# Minibinder variants against stigma-specific STIG1-like protein 1

Target, STIG1-like protein 1 from Mesangiospermae (possibly a single domain): MYILHESEEPSSLRGASRFLAQHKPKIQLSCNKLPRICRSKGSPGPDCCKKKCVNVSTDRLNCGMCGNKCKYSQICCQGKCINPSFDKRNCGGCSKRCKKGEFCSYGMCNYA

Starting binder, 63 residues: SLEELKDKREFFQQGIRITQRQIRRLPKGSAKSRRRRRMLERILRKLKRELRQVRREIRRAEQ

Computed backbone of the complex, before any changes:
């Protein structure tokens, strides 16, 4: 575990973190200095936005890119904000396509 | 917030436009098409009620 107050190259942390943990508070590296931590095991996502690891393919607050917040009732599907209430290709959720001739209303595909 | 209300207004406006287009594109003359039209018209009335409510909320927030 490492919490550091400085930005450091990641290749030096493995050895230094053992010594620093014994004597001083660890400096926490954020993903803006070391983007690879977002690809580590346990990361919430591979993308770095404002020092947080996120997944821009699914995160409605960072959809497609950092800071791109989806609007009212929109969700993030494959990096795009979509309207699951009326989009027949994403009706009620990502990739939930209505059949030909059906329409999407309030997240439900409607057929006779 | 006012920004959220304006986003909500846009949502209902889009829903209305989409629903109206679906009604215009219905095949004519079958019992199935008549049932679909009635369902879509009910949905359209609900959307218009919601849009009116959001517009009232926006007016109150802008006073």
């Amino acid at each position: 575990m490492y919490i550091l107050h400085e930005s450091e190259e990641p290749s030096s942390l493995r050895g230094a973190s053992r010594f620093l943990a014994q004597h001083k508070p660890k400096i926490q590296l954020s993903c803006n200095k070391l983007p690879r931590i977002c690809r580590s095991k346990g990361s919430p996502g591979p993308d770095c936005c404002k020092k947080k690891c996120v997944n821009v393919s699914t995160d409605r607050l960072n959809c497609g890119m950092c800071g791109n917040k989806c609007k009212y009732s929109q969700i993030c599907c494959q990096g795009k904000c979509i309207n699951p209430s009326f989009d027949k290709r994403n009706c009620g959720g990502c990739s939930k396509r209505c059949k030909k001739g059906e329409f999407c209303s309030y997240g439900m595909c409607n057929y006779a | 917030s006012l920004e959220e209300l304006k986003d909500k207004r846009e949502f209902f406006q889009q829903g209305i436009r989409i629903t109206q287009r679906q009604i215009r594109r219905l095949p004519k003359g079958s019992a199935k098409s008549r049932r679909r039209r009635r369902m879509l018209e009910r949905i359209l009335r609900k959307l218009k009620r919601e849009l009116r409510q959001v517009r009232r909320e926006i007016r109150r927030a802008e006073q």

The binder's two helices faced a largely aromatic site. Helix 1 ran past the target's Lys71, Tyr72 and Phe86 to Phe103, while helix 2 covered Phe103, Tyr106 and Asn110. Each variant was made from the best design so far, the baseline, and compared with it. All structures and binding effects here were computed, and none was tested experimentally.

## 1. F11L and R35K

The binder's Phe11 lay against the target's Tyr72, Ser73, Asn83, Ser85 and Phe86, while Arg35 had no lasting partner. The pair was predicted to be harmful. No reliable binding pose emerged, leaving the cause open, though only position 11 had contacts to lose.

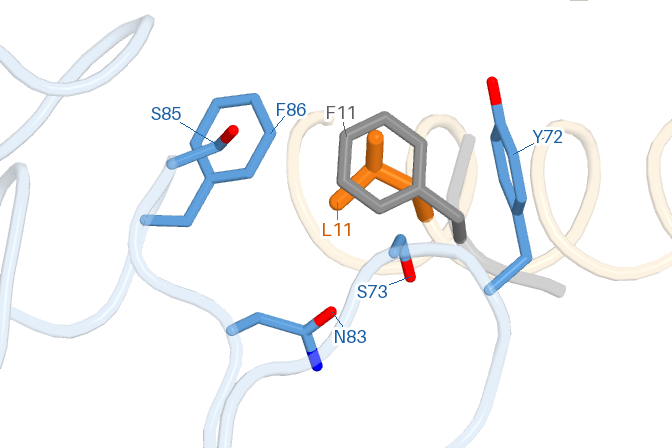
F11L beside target Tyr72, Ser73, Asn83, Ser85 and Phe86, with the old side chain gray, the new one orange and target residues blue. Each close-up shows one of several predicted models, with close polar atoms joined by dashes; the description keeps to bonds found in a majority of the models.

## 2. K8L, R35F and L47I

Binder Lys8 rested on target Tyr72, Arg35 was free, and Leu47 touched target Phe86 and Tyr106. These swaps were predicted to diminish binding sharply. The variant could not be placed with confidence. Disturbing aromatic contacts on both helices may have been responsible.

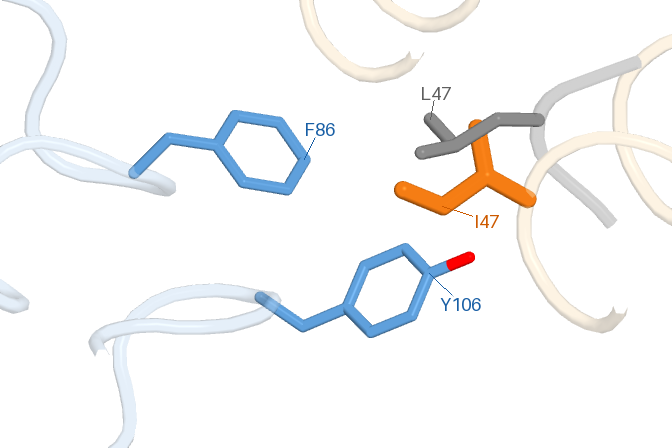
L47I with target Phe86 and Tyr106.

## 3. D7K, E10Q and Q22D

Binder Asp7 touched target Lys71, Glu10 formed a salt bridge with it, and Gln22 leaned on target Phe103. The prediction was that the set was harmful. Its pose was uncertain, but replacing two acids with a lysine and an amide plausibly removed attraction to Lys71.

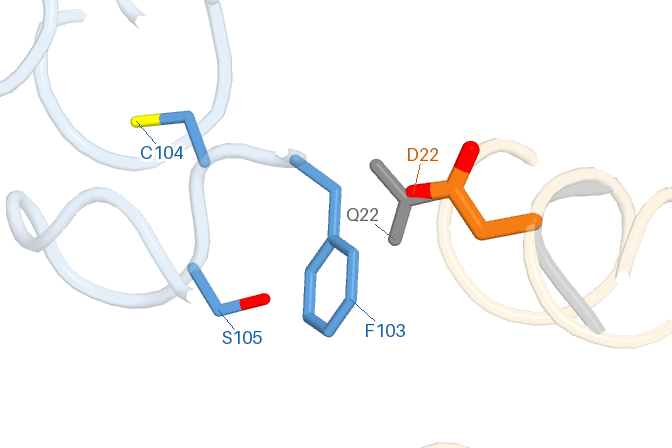
Q22D overlaid on the baseline pose, with target Phe103, Cys104 and Ser105.

## 4. D7M, F11E and G15N

On the binder, Asp7 met target Lys71, Phe11 covered the patch from Tyr72 to Phe86, and Gly15 grazed Phe86. This combination was predicted to be very harmful. No dependable pose was found. Burying a glutamate among aromatic rings could be costly, as could crowding Phe86 with asparagine.

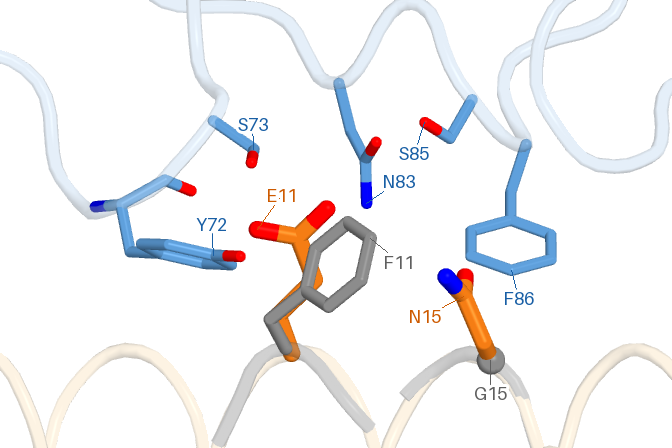
F11E and G15N overlaid on the baseline pose, with target Tyr72, Ser73, Asn83, Ser85 and Phe86.

## 5. K32R and R36T

Binder Lys32 brushed target Ala112, while Arg36 touched Phe103 and hydrogen-bonded to the Gly101 backbone. The pair was predicted to boost binding and became the baseline.

Arg32 lay against target Tyr111. Thr36 touched Phe103 and Ala112 and hydrogen-bonded to the Tyr111 backbone. Farther away, binder Glu4 gained a salt bridge with target Lys69. The shorter threonine may have let helix 2 settle against the target's C-terminus, though neither swap was tried alone.

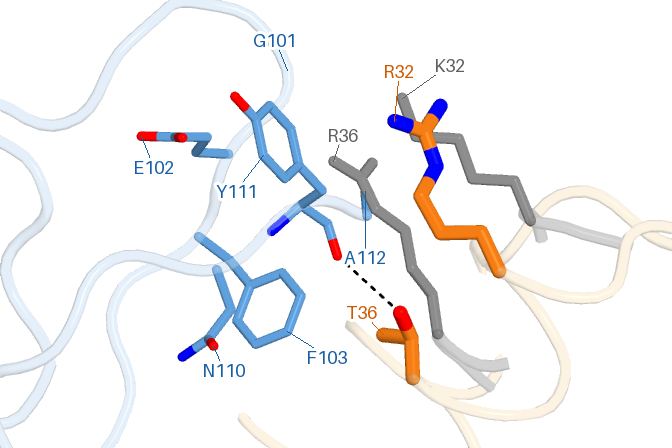
R36T and K32R with target Gly101, Phe103, Tyr111 and Ala112.

## 6. E10Y and I18Y

Binder Glu10 held the salt bridge to target Lys71, and Ile18 sat on Phe86. Together, the tyrosines were predicted to diminish binding.

Tyr18 reached target Phe86, Phe103 and Cys104, hydrogen-bonding to the Cys104 backbone. Tyr10 touched Lys71 without pairing with its charge, and the Glu4 bridge to Lys69 disappeared. The lost charge pairs may have outweighed the wider contact.

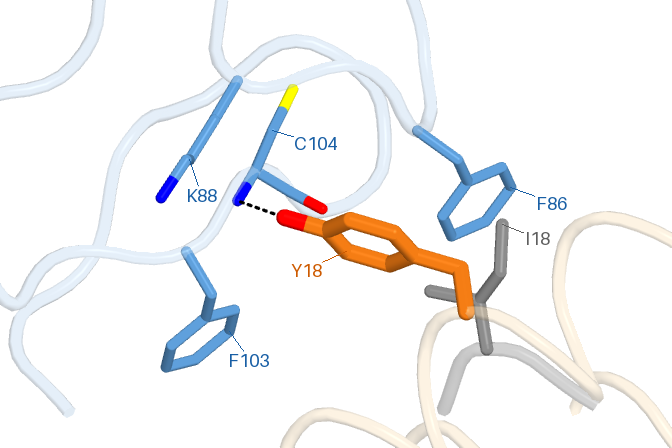
I18Y with target Phe86, Phe103 and Cys104.

## 7. F12H, Q13E and L47F

Binder Phe12 skimmed target Tyr72 and Tyr106, Gln13 had no regular partner, and Leu47 touched Phe86 and Tyr106. The swaps were predicted to be harmless but no improvement, so the baseline stayed.

His12 only grazed Tyr72, Glu13 stayed free, and Phe47 kept the leucine's partners. Gains and losses elsewhere seemed to cancel. For example, binder Gln22 gained a hydrogen bond to the target's Cys104 backbone, while Gln14 lost one to Asn83.

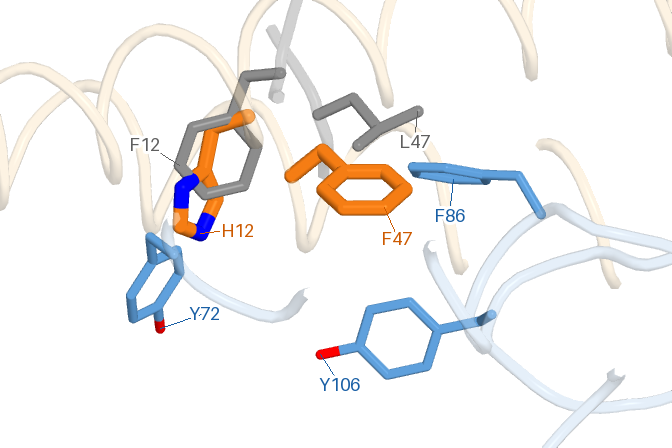
L47F and F12H with target Tyr72, Phe86 and Tyr106.

## 8. K6Y, F11A and L47F

Binder Lys6 had no steady contact, Phe11 spanned the target patch from Tyr72 to Phe86, and Leu47 met Phe86 and Tyr106. This set was predicted to be helpful, and all three swaps were carried forward.

Tyr6 stayed free, Ala11 lightly touched Tyr72 and Ser73, and Phe47 kept the same partners. Binder Phe12 now rested on Tyr72, and Asp7 and Gln22 hydrogen-bonded to the backbones of Tyr72 and Cys104, respectively. Binder Gln14 lost its bond to Asn83, and Met39 left Phe103. Removing bulk at position 11 may have let helix 1 sit closer, but that swap was not isolated.

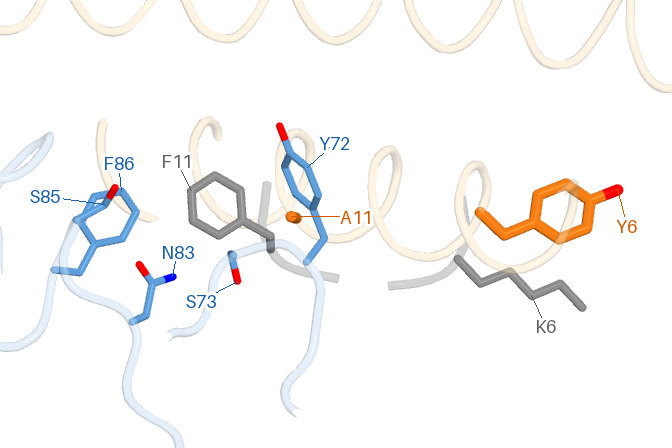
F11A and K6Y, with target Tyr72, Ser73, Asn83, Ser85 and Phe86.

## 9. I43W

Binder Ile43 sat against target Tyr106. Tryptophan here was predicted to be harmful. It still touched Tyr106, but on the other helix Asp7 lost its Lys71 contact and its bond to the Tyr72 backbone. The large ring probably shifted the whole binder.

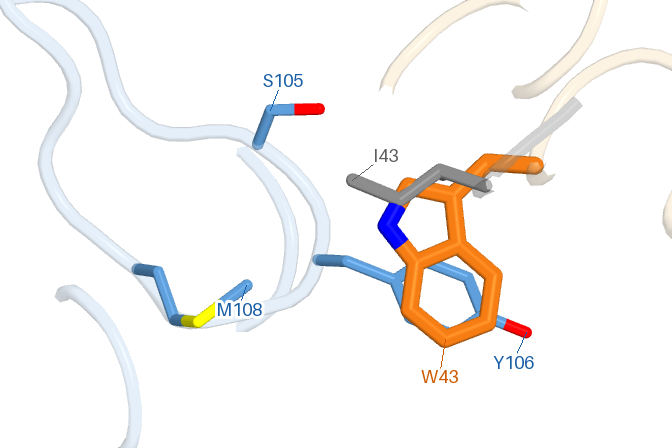
I43W with target Ser105, Tyr106 and Met108.

## 10. K8N

Binder Lys8 lay along target Tyr72. This single swap was predicted to diminish binding greatly.

Asn8 made only glancing contact with Tyr72 and Ser73. Binder Phe12 also left Tyr72, although Glu4 moved onto it. Lysine offers an aromatic ring both a long aliphatic stem and a positive charge, and asparagine's lack of both likely explained the loss.

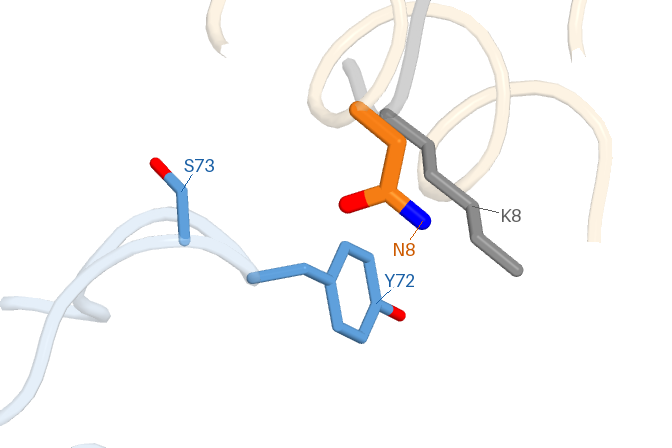
K8N with target Tyr72 and Ser73.

## 11. G15S

Binder Gly15 made only faint contact with target Phe86. Serine was predicted to boost binding, and this variant became the baseline. Ser15 sat firmly against Phe86, probably filling a small gap without crowding it. Serine also tends to suit a helix better than glycine does.

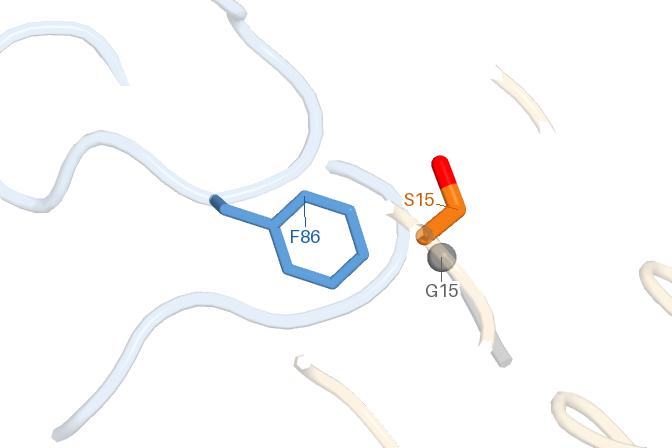
G15S with target Phe86.

## 12. E4D and E50K

Neither Glu4 nor Glu50 of the binder had a persistent partner in this baseline. The pair was predicted to be harmless, with no gain, and was not kept. Asp4 formed a salt bridge with target Lys69, and Lys50 brushed Tyr106. Such peripheral contacts may add little because water competes for them.

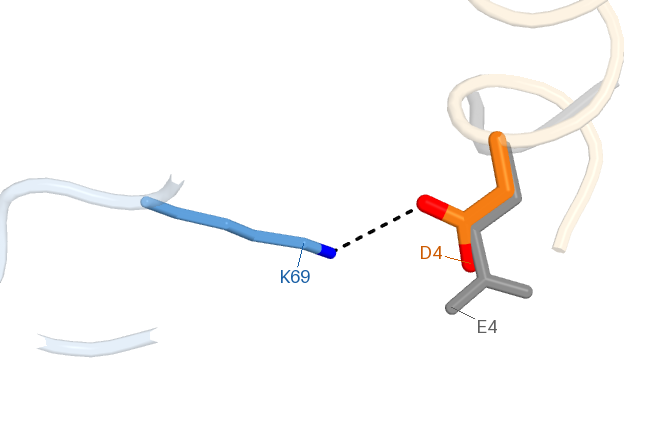
E4D with target Lys69.

## 13. F12L and I43D

Binder Phe12 rested on target Tyr72, and Ile43 on Tyr106. The swaps were predicted to be strongly harmful.

Leu12 lost steady contact with the target. Asp43 stayed on Tyr106 and hydrogen-bonded to Ser105, but binder Asp7 lost its Lys71 contact and Tyr72 backbone bond. The new bond probably could not repay the cost of partly burying an acid and uncovering Tyr72.

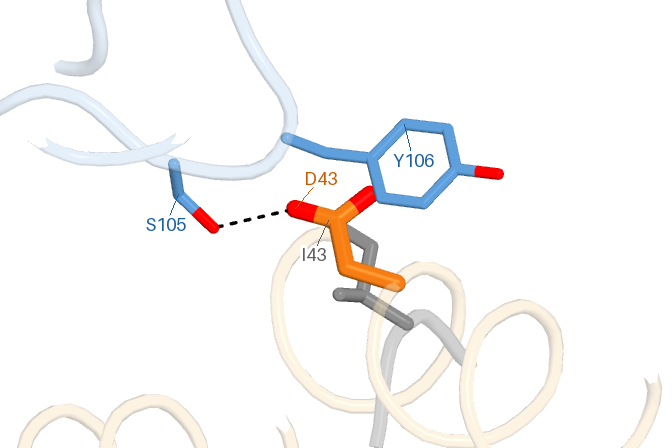
I43D with target Ser105 and Tyr106.

## 14. K8E, A11Y and P27I

Binder Lys8 and Ala11 both touched target Tyr72 by this stage, and Pro27, in the connecting loop, touched Ala112. A large drop in binding was predicted.

Glu8 and Ile27 kept those partners, while Tyr11 touched Tyr72 and Ser73 and hydrogen-bonded to Ser85. Binder Asp7 again lost its hold on Lys71 and the Tyr72 backbone. Renewed bulk at position 11 may have pushed helix 1 away, and the charge reversal at position 8 may have added to the cost.

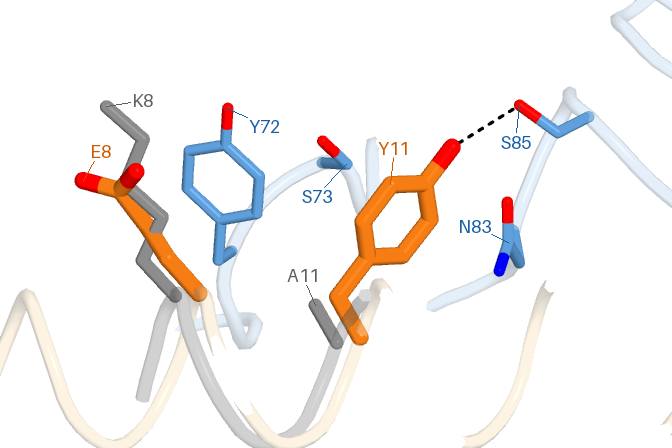
A11Y and K8E with target Tyr72, Ser73, Asn83 and Ser85.

## 15. E41Q

Binder Glu41, on helix 2, had no consistent target contact. The swap was predicted to be harmless and left the baseline in place. Gln41 was equally unengaged, so the charge there apparently mattered little.

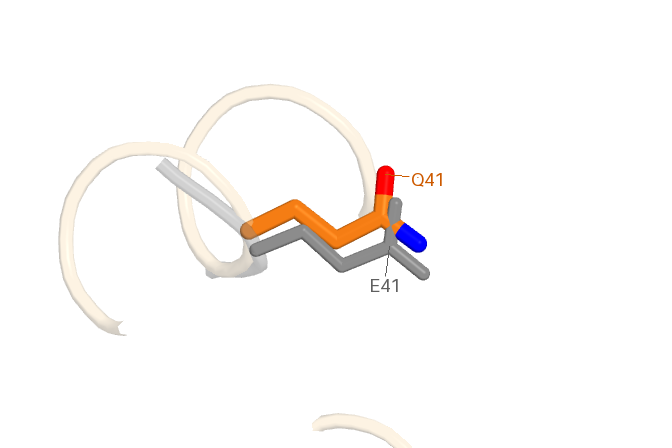
E41Q, with no target residue close enough to be drawn.

## 16. K8M, I18R and Q22V

Binder Lys8 lay on target Tyr72 and Ile18 on Phe86. Gln22 touched Phe103 and hydrogen-bonded to Ser105 and the Cys104 backbone. The set was predicted to diminish binding severely.

No trustworthy pose resulted. Valine cannot make glutamine's side-chain hydrogen bonds, arginine brings charge to a hydrophobic contact, and methionine lacks lysine's charge, so any of them could have contributed.

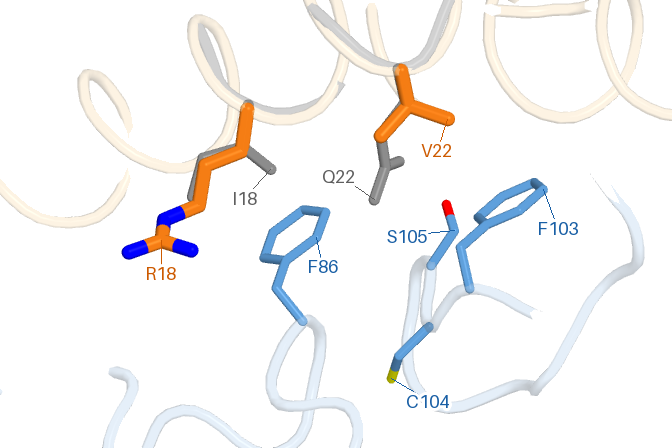
Q22V and I18R with target Phe86, Phe103, Cys104 and Ser105.

## The resulting design

Variant 11 was the best overall, carrying K6Y, F11A, G15S, K32R, R36T and L47F. It was predicted to bind far better than the start, with a confidently modeled interface.

Final sequence: SLEELYDKREAFQQSIRITQRQIRRLPKGSARSRRTRRMLERILRKFKRELRQVRREIRRAEQ

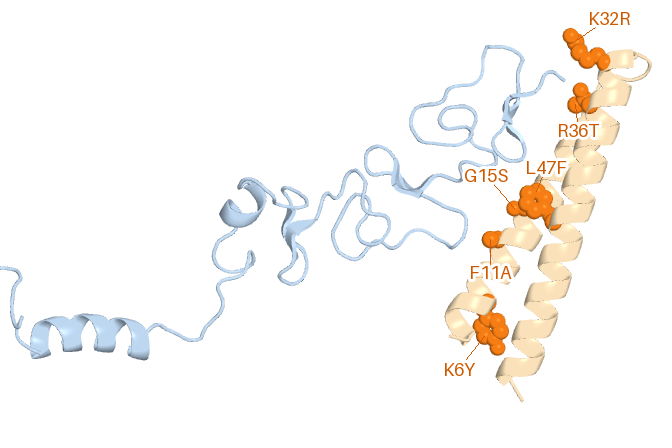
The final complex, with the target pale blue, the binder pale orange and side chains that differ from the start as orange spheres.

## What the target wants

The predictions favored a close fit around the target's exposed aromatic rings. At Tyr72, that meant binder Lys8, Phe12 and a small Ala11, with Asp7 bonding to the target backbone. Every variant replacing Lys8 was predicted to be much worse. At Phe86, the favored residues were a small Ser15 and a hydrophobic Ile18. Nearby, Gln22 supplied hydrogen bonds to Cys104 and Ser105.

On helix 2, the models favored a medium-sized hydrophobic Ile43 against Tyr106, alongside Lys46 and either phenylalanine or leucine at position 47. Thr36 and Leu40 covered Phe103, Met39 met Asn110, and Arg32 lay on Tyr111. Leu26 and Pro27 in the loop covered Ala112.

The predictions argued against shortening Lys8, putting tryptophan or an acid at position 43, and restoring bulk at position 11. They also disfavored removing the acids near Lys71, although that evidence, like the evidence for position 11, came from combined swaps. Changes at binder positions 4, 41 and 50 mattered little, and extra contacts did not help when existing ones were lost.